User: The target is the LytR/CpsA/Psr regulator C-terminal domain-containing protein from Candidatus Magasanikbacteria.

Target sequence: MRQIVSVLFALALWDVSGCTHATGNVEQYAIVVDYSQSLSQMIDRSNCIVPWHRVTEQNFPLKGMKTREAAVVLFKVNEQASATELVEYLERHGLRPAKIEELLAVAENHPNVIEGAVTVSLGSVVQDGQNQASYPSLEWRGGSCILVIRPDKDWDAKSQFLAVVR

Starting nanobody, numbered sequentially along the chain: QVQLQESGGGLVQPGGSLRLSCAASGSIDSYIFVGWYRQAPGKQREQVATIFNNGRINYADSVKGRFTISRDNAKNTVYLQMNSLKPEDTAVYYCNAERYTEDDEPEDSWGQGTQVTVSS

Expert: All structures and binding effects here are computed predictions, with no laboratory measurement behind them.

User: What does Thr50→Tyr do in the binder's CDR2?

Expert: Predicted affinity falls, so the starting design remains the running best. Thr50 rests against target Gly142 and hydrogen-bonds to its backbone. With tyrosine the complex cannot be placed reliably, perhaps because the ring is too bulky for so close a fit.

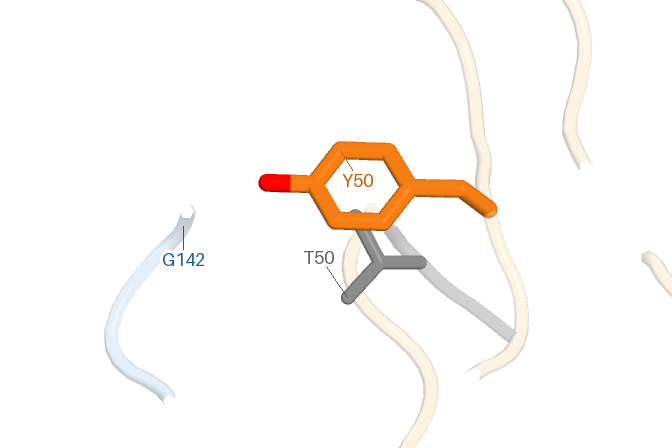
Thr50→Tyr beside Gly142, with the old side chain gray, the new one orange and the target's residues blue. Throughout, dashed lines are the polar contacts of just the one model drawn; the discussion ignores those that don't recur across predictions.

User: And Tyr100→Trp with Glu102→Tyr, in CDR3?

Expert: Predicted affinity rises, and both carry forward. Trp100 keeps the tyrosine's contacts with target Pro51, Arg141 and Val148, adding Arg150 but losing Ile146 and a hydrogen bond to Glu139. Glu102 only grazes target Arg54, whereas Tyr102 lies against target Trp52 and His53. The added aromatic surface may help, though this step cannot separate the replacements.

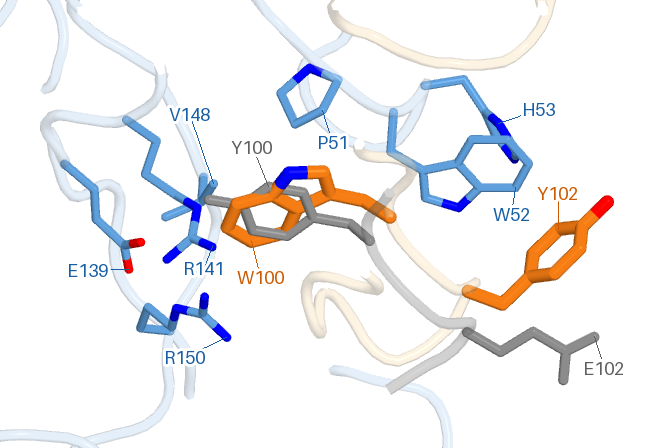
Tyr100→Trp and Glu102→Tyr among target Pro51, Trp52, His53, Arg141 and Val148.

User: What about Glu98→Trp, also in CDR3?

Expert: This becomes the running best, as predicted affinity rises. Glutamate's salt bridge to target Arg141 gives way to packing against both Arg141 and Ile146, and the binder's framework Gln47 gains a hydrogen bond to the backbone of target Gly143. Covering this partly nonpolar patch seems worth more than the charge pair.

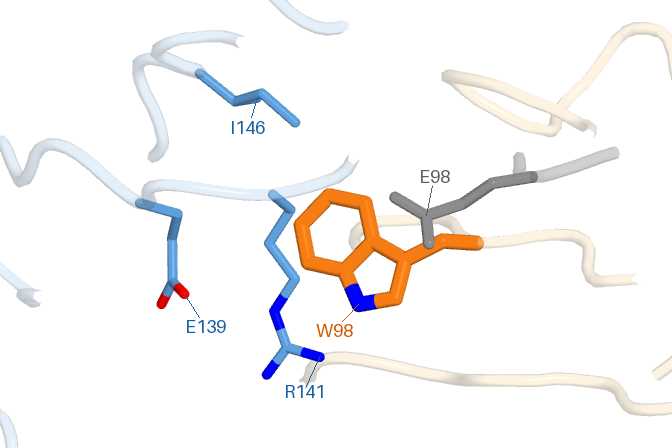
Glu98→Trp near target Glu139, Arg141 and Ile146.

User: How does Arg56→Gly in CDR2 fare alongside Asp108→Leu in CDR3?

Expert: Predicted affinity falls sharply, and neither is kept. In the running best, Arg56 hydrogen-bonds to target Ser144 and the Asn47 backbone and touches Ile49, while Asp108 pairs with target Arg141. Neither new residue can offer those polar interactions, and no dependable pose emerges.

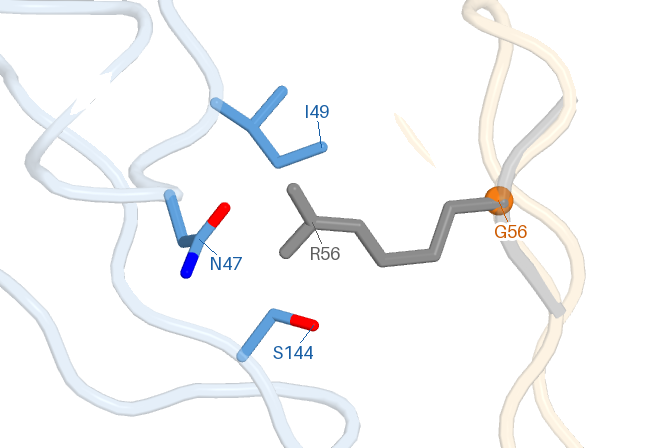
Arg56→Gly laid onto the earlier pose, near target Asn47, Ile49 and Ser144.

User: Suppose we combine Asn58→Ser in CDR2 and Asp104→Leu in CDR3?

Expert: The pair is dropped after a large fall in predicted affinity. Asn58 hydrogen-bonds to target Ser144 and the backbones of Gly142 and Gly143, and Asp104 forms a salt bridge with target Arg54. Serine may be too short and leucine is uncharged, but the pose is uncertain and either could be responsible.

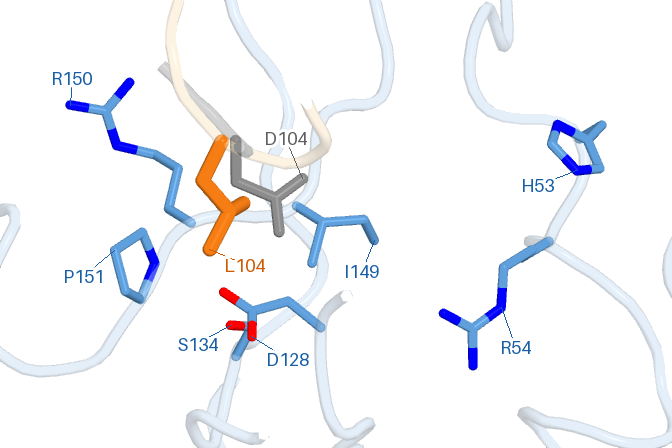
Asp104→Leu near target Arg54, Ile149 and Pro151.

User: And Phe52→Leu in CDR2 with Asp104→Ser?

Expert: Predicted affinity falls steeply, leaving the running best unchanged. The binder's Phe52 covers target Ile49, Gly142, Ser144 and Ile146. Its flat ring and the charge at 104 disappear together, and without a trustworthy pose their effects cannot be untangled.

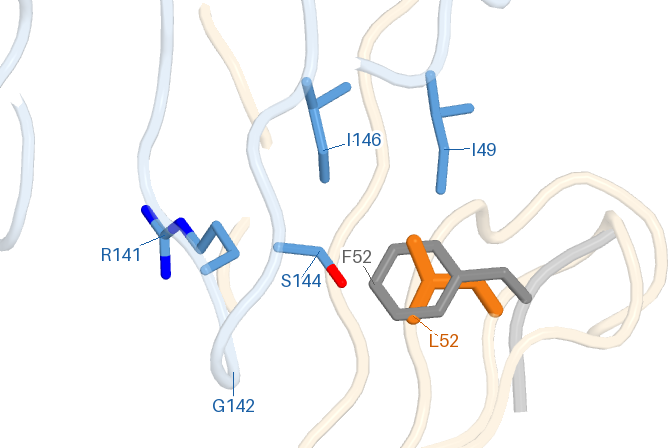
Phe52→Leu among target Ile49, Gly142, Ser144 and Ile146.

User: What happens with Trp98→Phe?

Expert: Predicted affinity falls, so Trp98 stays. Both rings touch target Arg141 and Ile146, so the contacts alone do not explain it. Tryptophan may simply cover them more fully.

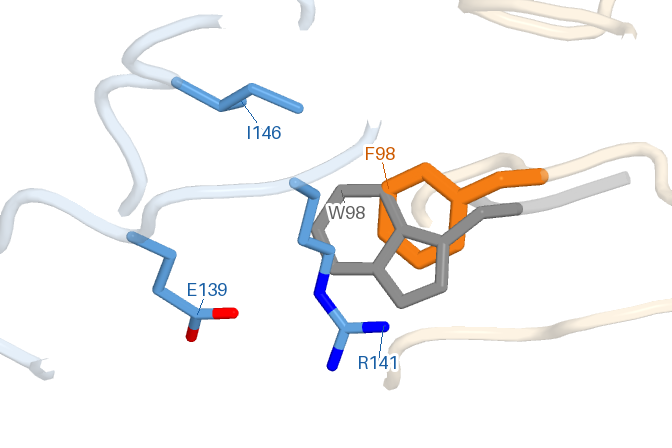
Trp98→Phe near target Arg141 and Ile146.

User: And Asp104→Tyr?

Expert: There is a large fall in predicted affinity, and it is set aside. Tyrosine leaves target Arg54 and Pro151 to lie against target Trp52 and Asp128. That packing apparently cannot make up for the lost negative charge.

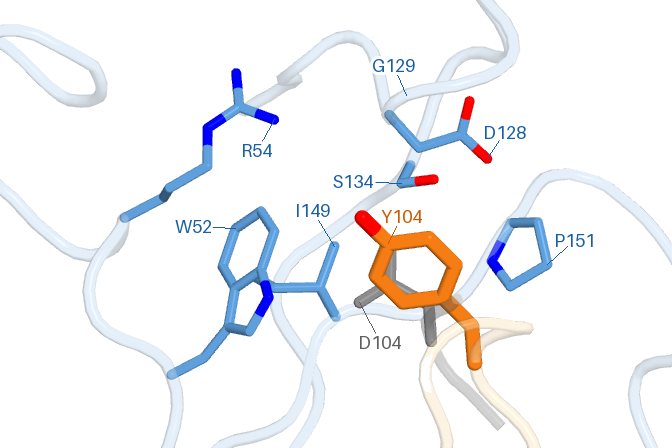
Asp104→Tyr near target Trp52, Arg54, Asp128 and Pro151.

User: What does Phe33→Gln do in CDR1?

Expert: Predicted affinity falls a long way, and Phe33 is retained. Its ring sits against target Arg141, Gly142 and Ile146. Flexible, polar glutamine probably cannot supply that broad surface, and the model finds no convincing arrangement.

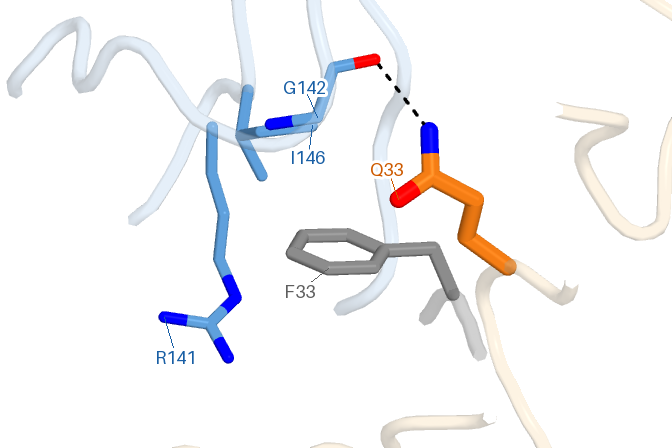
Phe33→Gln beside target Arg141, Gly142 and Ile146.

User: How about Arg56→Ser?

Expert: Arg56 stays, because predicted affinity falls sharply. No reliable pose is found. Serine can form hydrogen bonds, but it likely lacks the reach to link target Asn47 and Ser144 while leaning on Ile49, as arginine does.

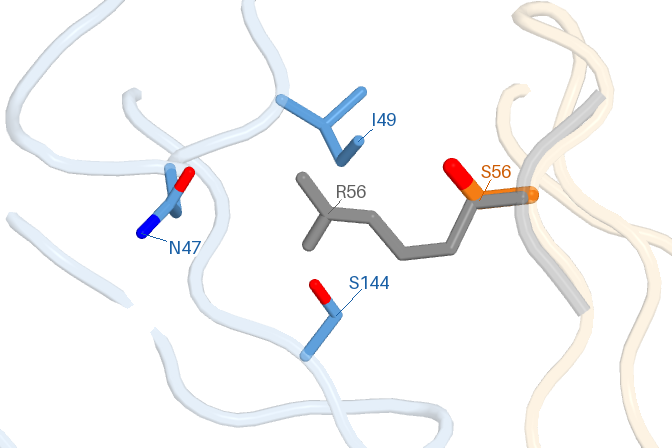
Arg56→Ser near target Asn47, Ile49 and Ser144.

User: And Ile32→Leu, in CDR1?

Expert: Predicted affinity rises, giving a new running best. Isoleucine at this stage touches only target Pro51, while leucine also reaches Ile49 and Ile146. The two are the same size, so branching farther from the backbone probably suits this hydrophobic patch.

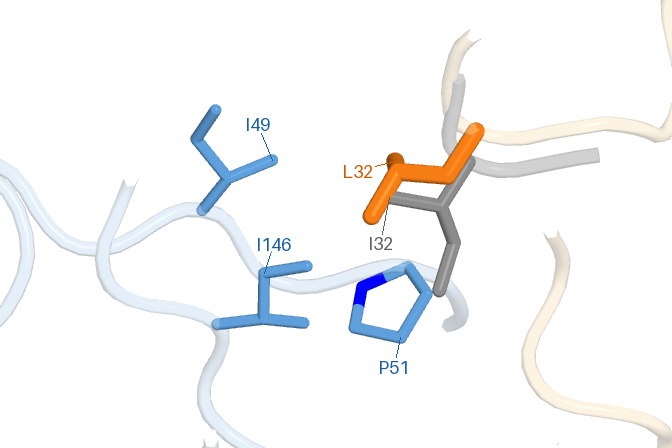
Ile32→Leu among target Ile49, Pro51 and Ile146.

User: What follows from Asp108→Met?

Expert: A fall in predicted affinity, so it is discarded. Methionine loses the salt bridge to target Arg141 and finds no lasting partner, and the binder's Phe33 slips off target Ile146. An acid seems better suited beside that arginine.

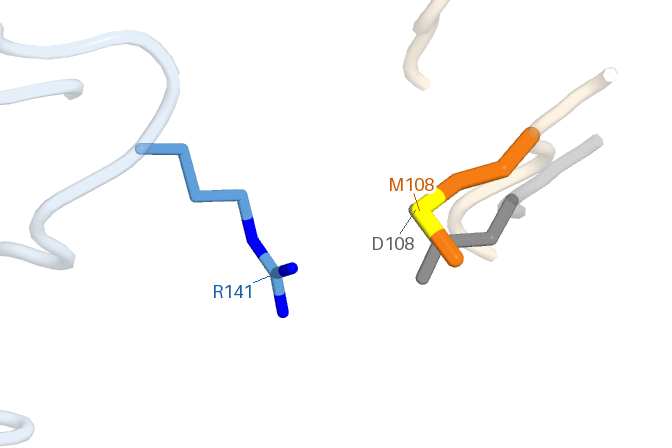
Asp108→Met near target Arg141.

User: And Asp104→Asn?

Expert: Predicted affinity falls, and the running best stands. Asparagine touches target Trp52 and hydrogen-bonds to the Ile149 backbone, but the salt bridge to Arg54 goes, as does the one between binder Asp108 and target Arg141. With the shape nearly unchanged, charge is the likely difference.

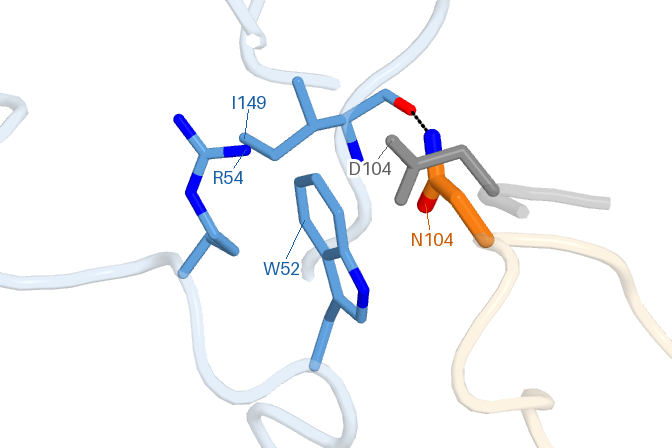
Asp104→Asn near target Trp52, Arg54 and Ile149.

User: What about Phe52→Tyr?

Expert: Predicted affinity falls heavily, so phenylalanine remains. Its ring fits against target Ile49, Gly142 and Ser144, while tyrosine yields no credible pose. There may be no room for the added hydroxyl, or no partner for it.

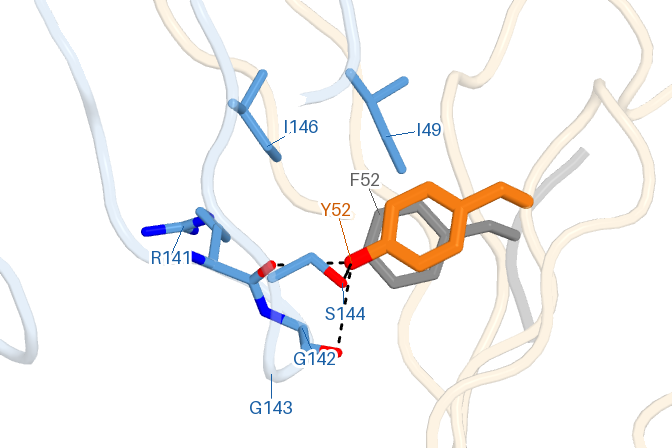
Phe52→Tyr among target Ile49, Gly142, Ser144 and Ile146.

User: What does the reversal Trp100→Tyr do?

Expert: Predicted affinity holds about level, and the running best keeps Trp100. Both rings touch target Pro51 and Val148. Tyrosine trades target Trp52 and Arg150 for Ile146 and a hydrogen bond to Glu139. This hints that Tyr102 supplied the earlier paired gain, though other positions have changed since.

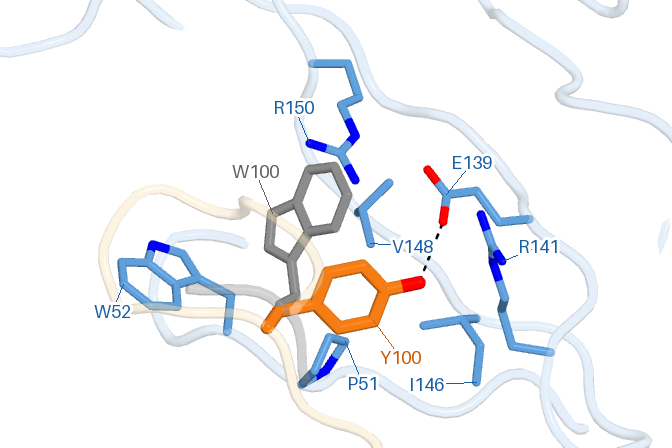
Trp100→Tyr near target Pro51, Trp52, Glu139 and Val148.

User: And Leu32→Val together with Phe52→Ala?

Expert: Predicted affinity falls markedly, and both are rejected. Valine keeps only target Pro51, losing Ile49 and Ile146. Alanine leaves target Gly142 and Ser144 and merely brushes Ile49, and binder Arg56 loses its bond to Ser144. Shrinking both side chains probably leaves the patch underfilled.

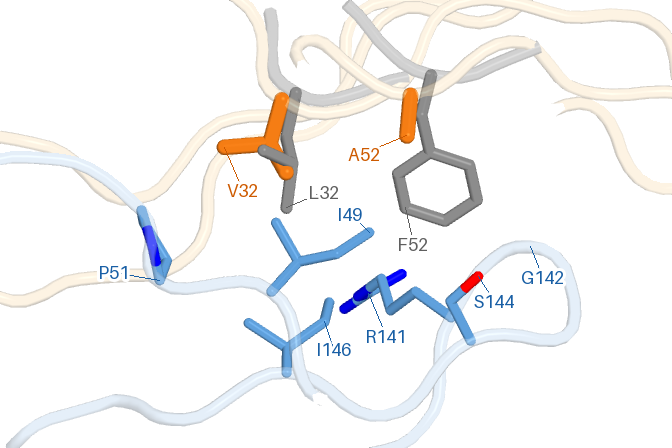
Leu32→Val and Phe52→Ala near target Ile49, Pro51, Ser144 and Ile146.

User: How does Asp104→Glu fare?

Expert: Predicted affinity rises, and it joins the running best. Glutamate loses the salt bridge to target Arg54 and makes no steady contact itself, so the cause is unclear. Binder Trp100 and Tyr102 now reach target Ile149, and Tyr102 also meets Val126. Perhaps the loop settles better while retaining its negative charge.

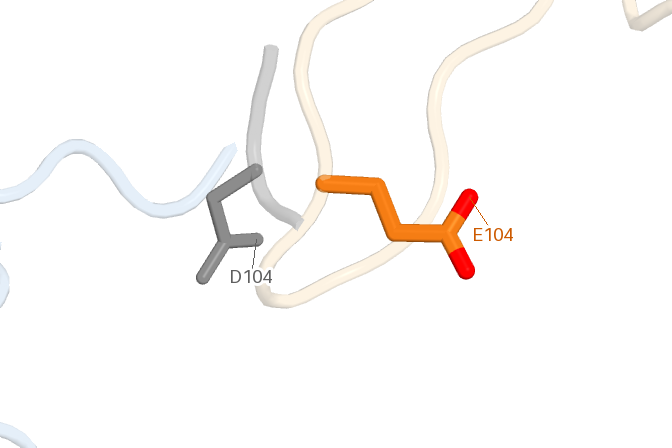
Asp104→Glu, with the old binder laid onto the new pose and no target residue close enough to draw.

User: And the reversal Trp98→Glu?

Expert: Trp98 stays, since predicted affinity falls sharply. Glutamate restores the salt bridge to target Arg141 but loses Ile146, while binder Leu32 and Phe33 lose target Ile49 and Ile146, respectively. The large ring appears to support its neighbors' packing too.

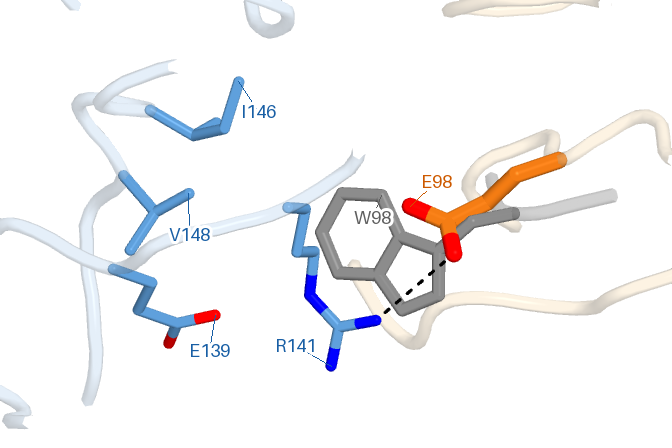
Trp98→Glu near target Glu139, Arg141, Ile146 and Val148.

User: Which design is best overall?

Expert: The one carrying Ile32→Leu, Glu98→Trp, Tyr100→Trp, Glu102→Tyr and Asp104→Glu. Its predicted affinity is far above the starting design's, and its interface is modelled with confidence.

Final sequence: QVQLQESGGGLVQPGGSLRLSCAASGSIDSYLFVGWYRQAPGKQREQVATIFNNGRINYADSVKGRFTISRDNAKNTVYLQMNSLKPEDTAVYYCNAWRWTYDEEPEDSWGQGTQVTVSS

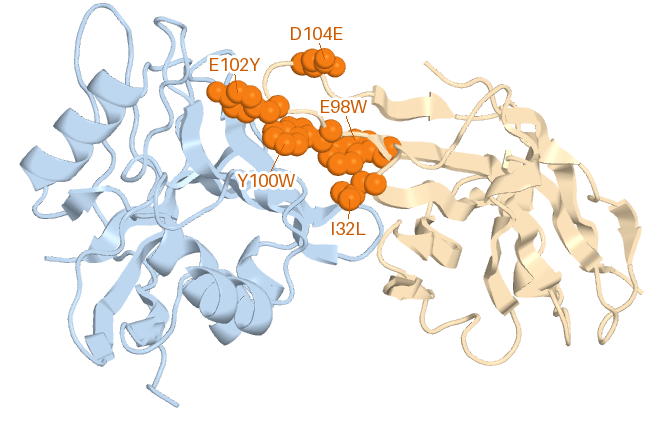
The final complex, with the target pale blue, the binder pale orange and side chains that differ from the start as orange spheres.

User: What does this target want from a binder?

Expert: The predictions favor close nonpolar packing around target Ile49, Pro51, Ile146 and Arg141, supplied by the binder's Leu32, Phe33, Phe52 and Trp98. Binder position 100 takes tryptophan or tyrosine over target Pro51 and Val148, and Tyr102 extends the aromatic cover to target Trp52, Val126 and Ile149.

The target's Gly142 to Ser144 stretch is held by hydrogen bonds from the binder's Gln47, Thr50, Asn58 and long Arg56. Acids are favored at binder positions 104, preferably glutamate, and 108, although neither shows a steady contact in the final model.

The predictions argue against tyrosine at binder positions 50 or 52, glutamine at 33, a short side chain at 56, a smaller ring or an acid at 98, and uncharged residues at 104 or 108.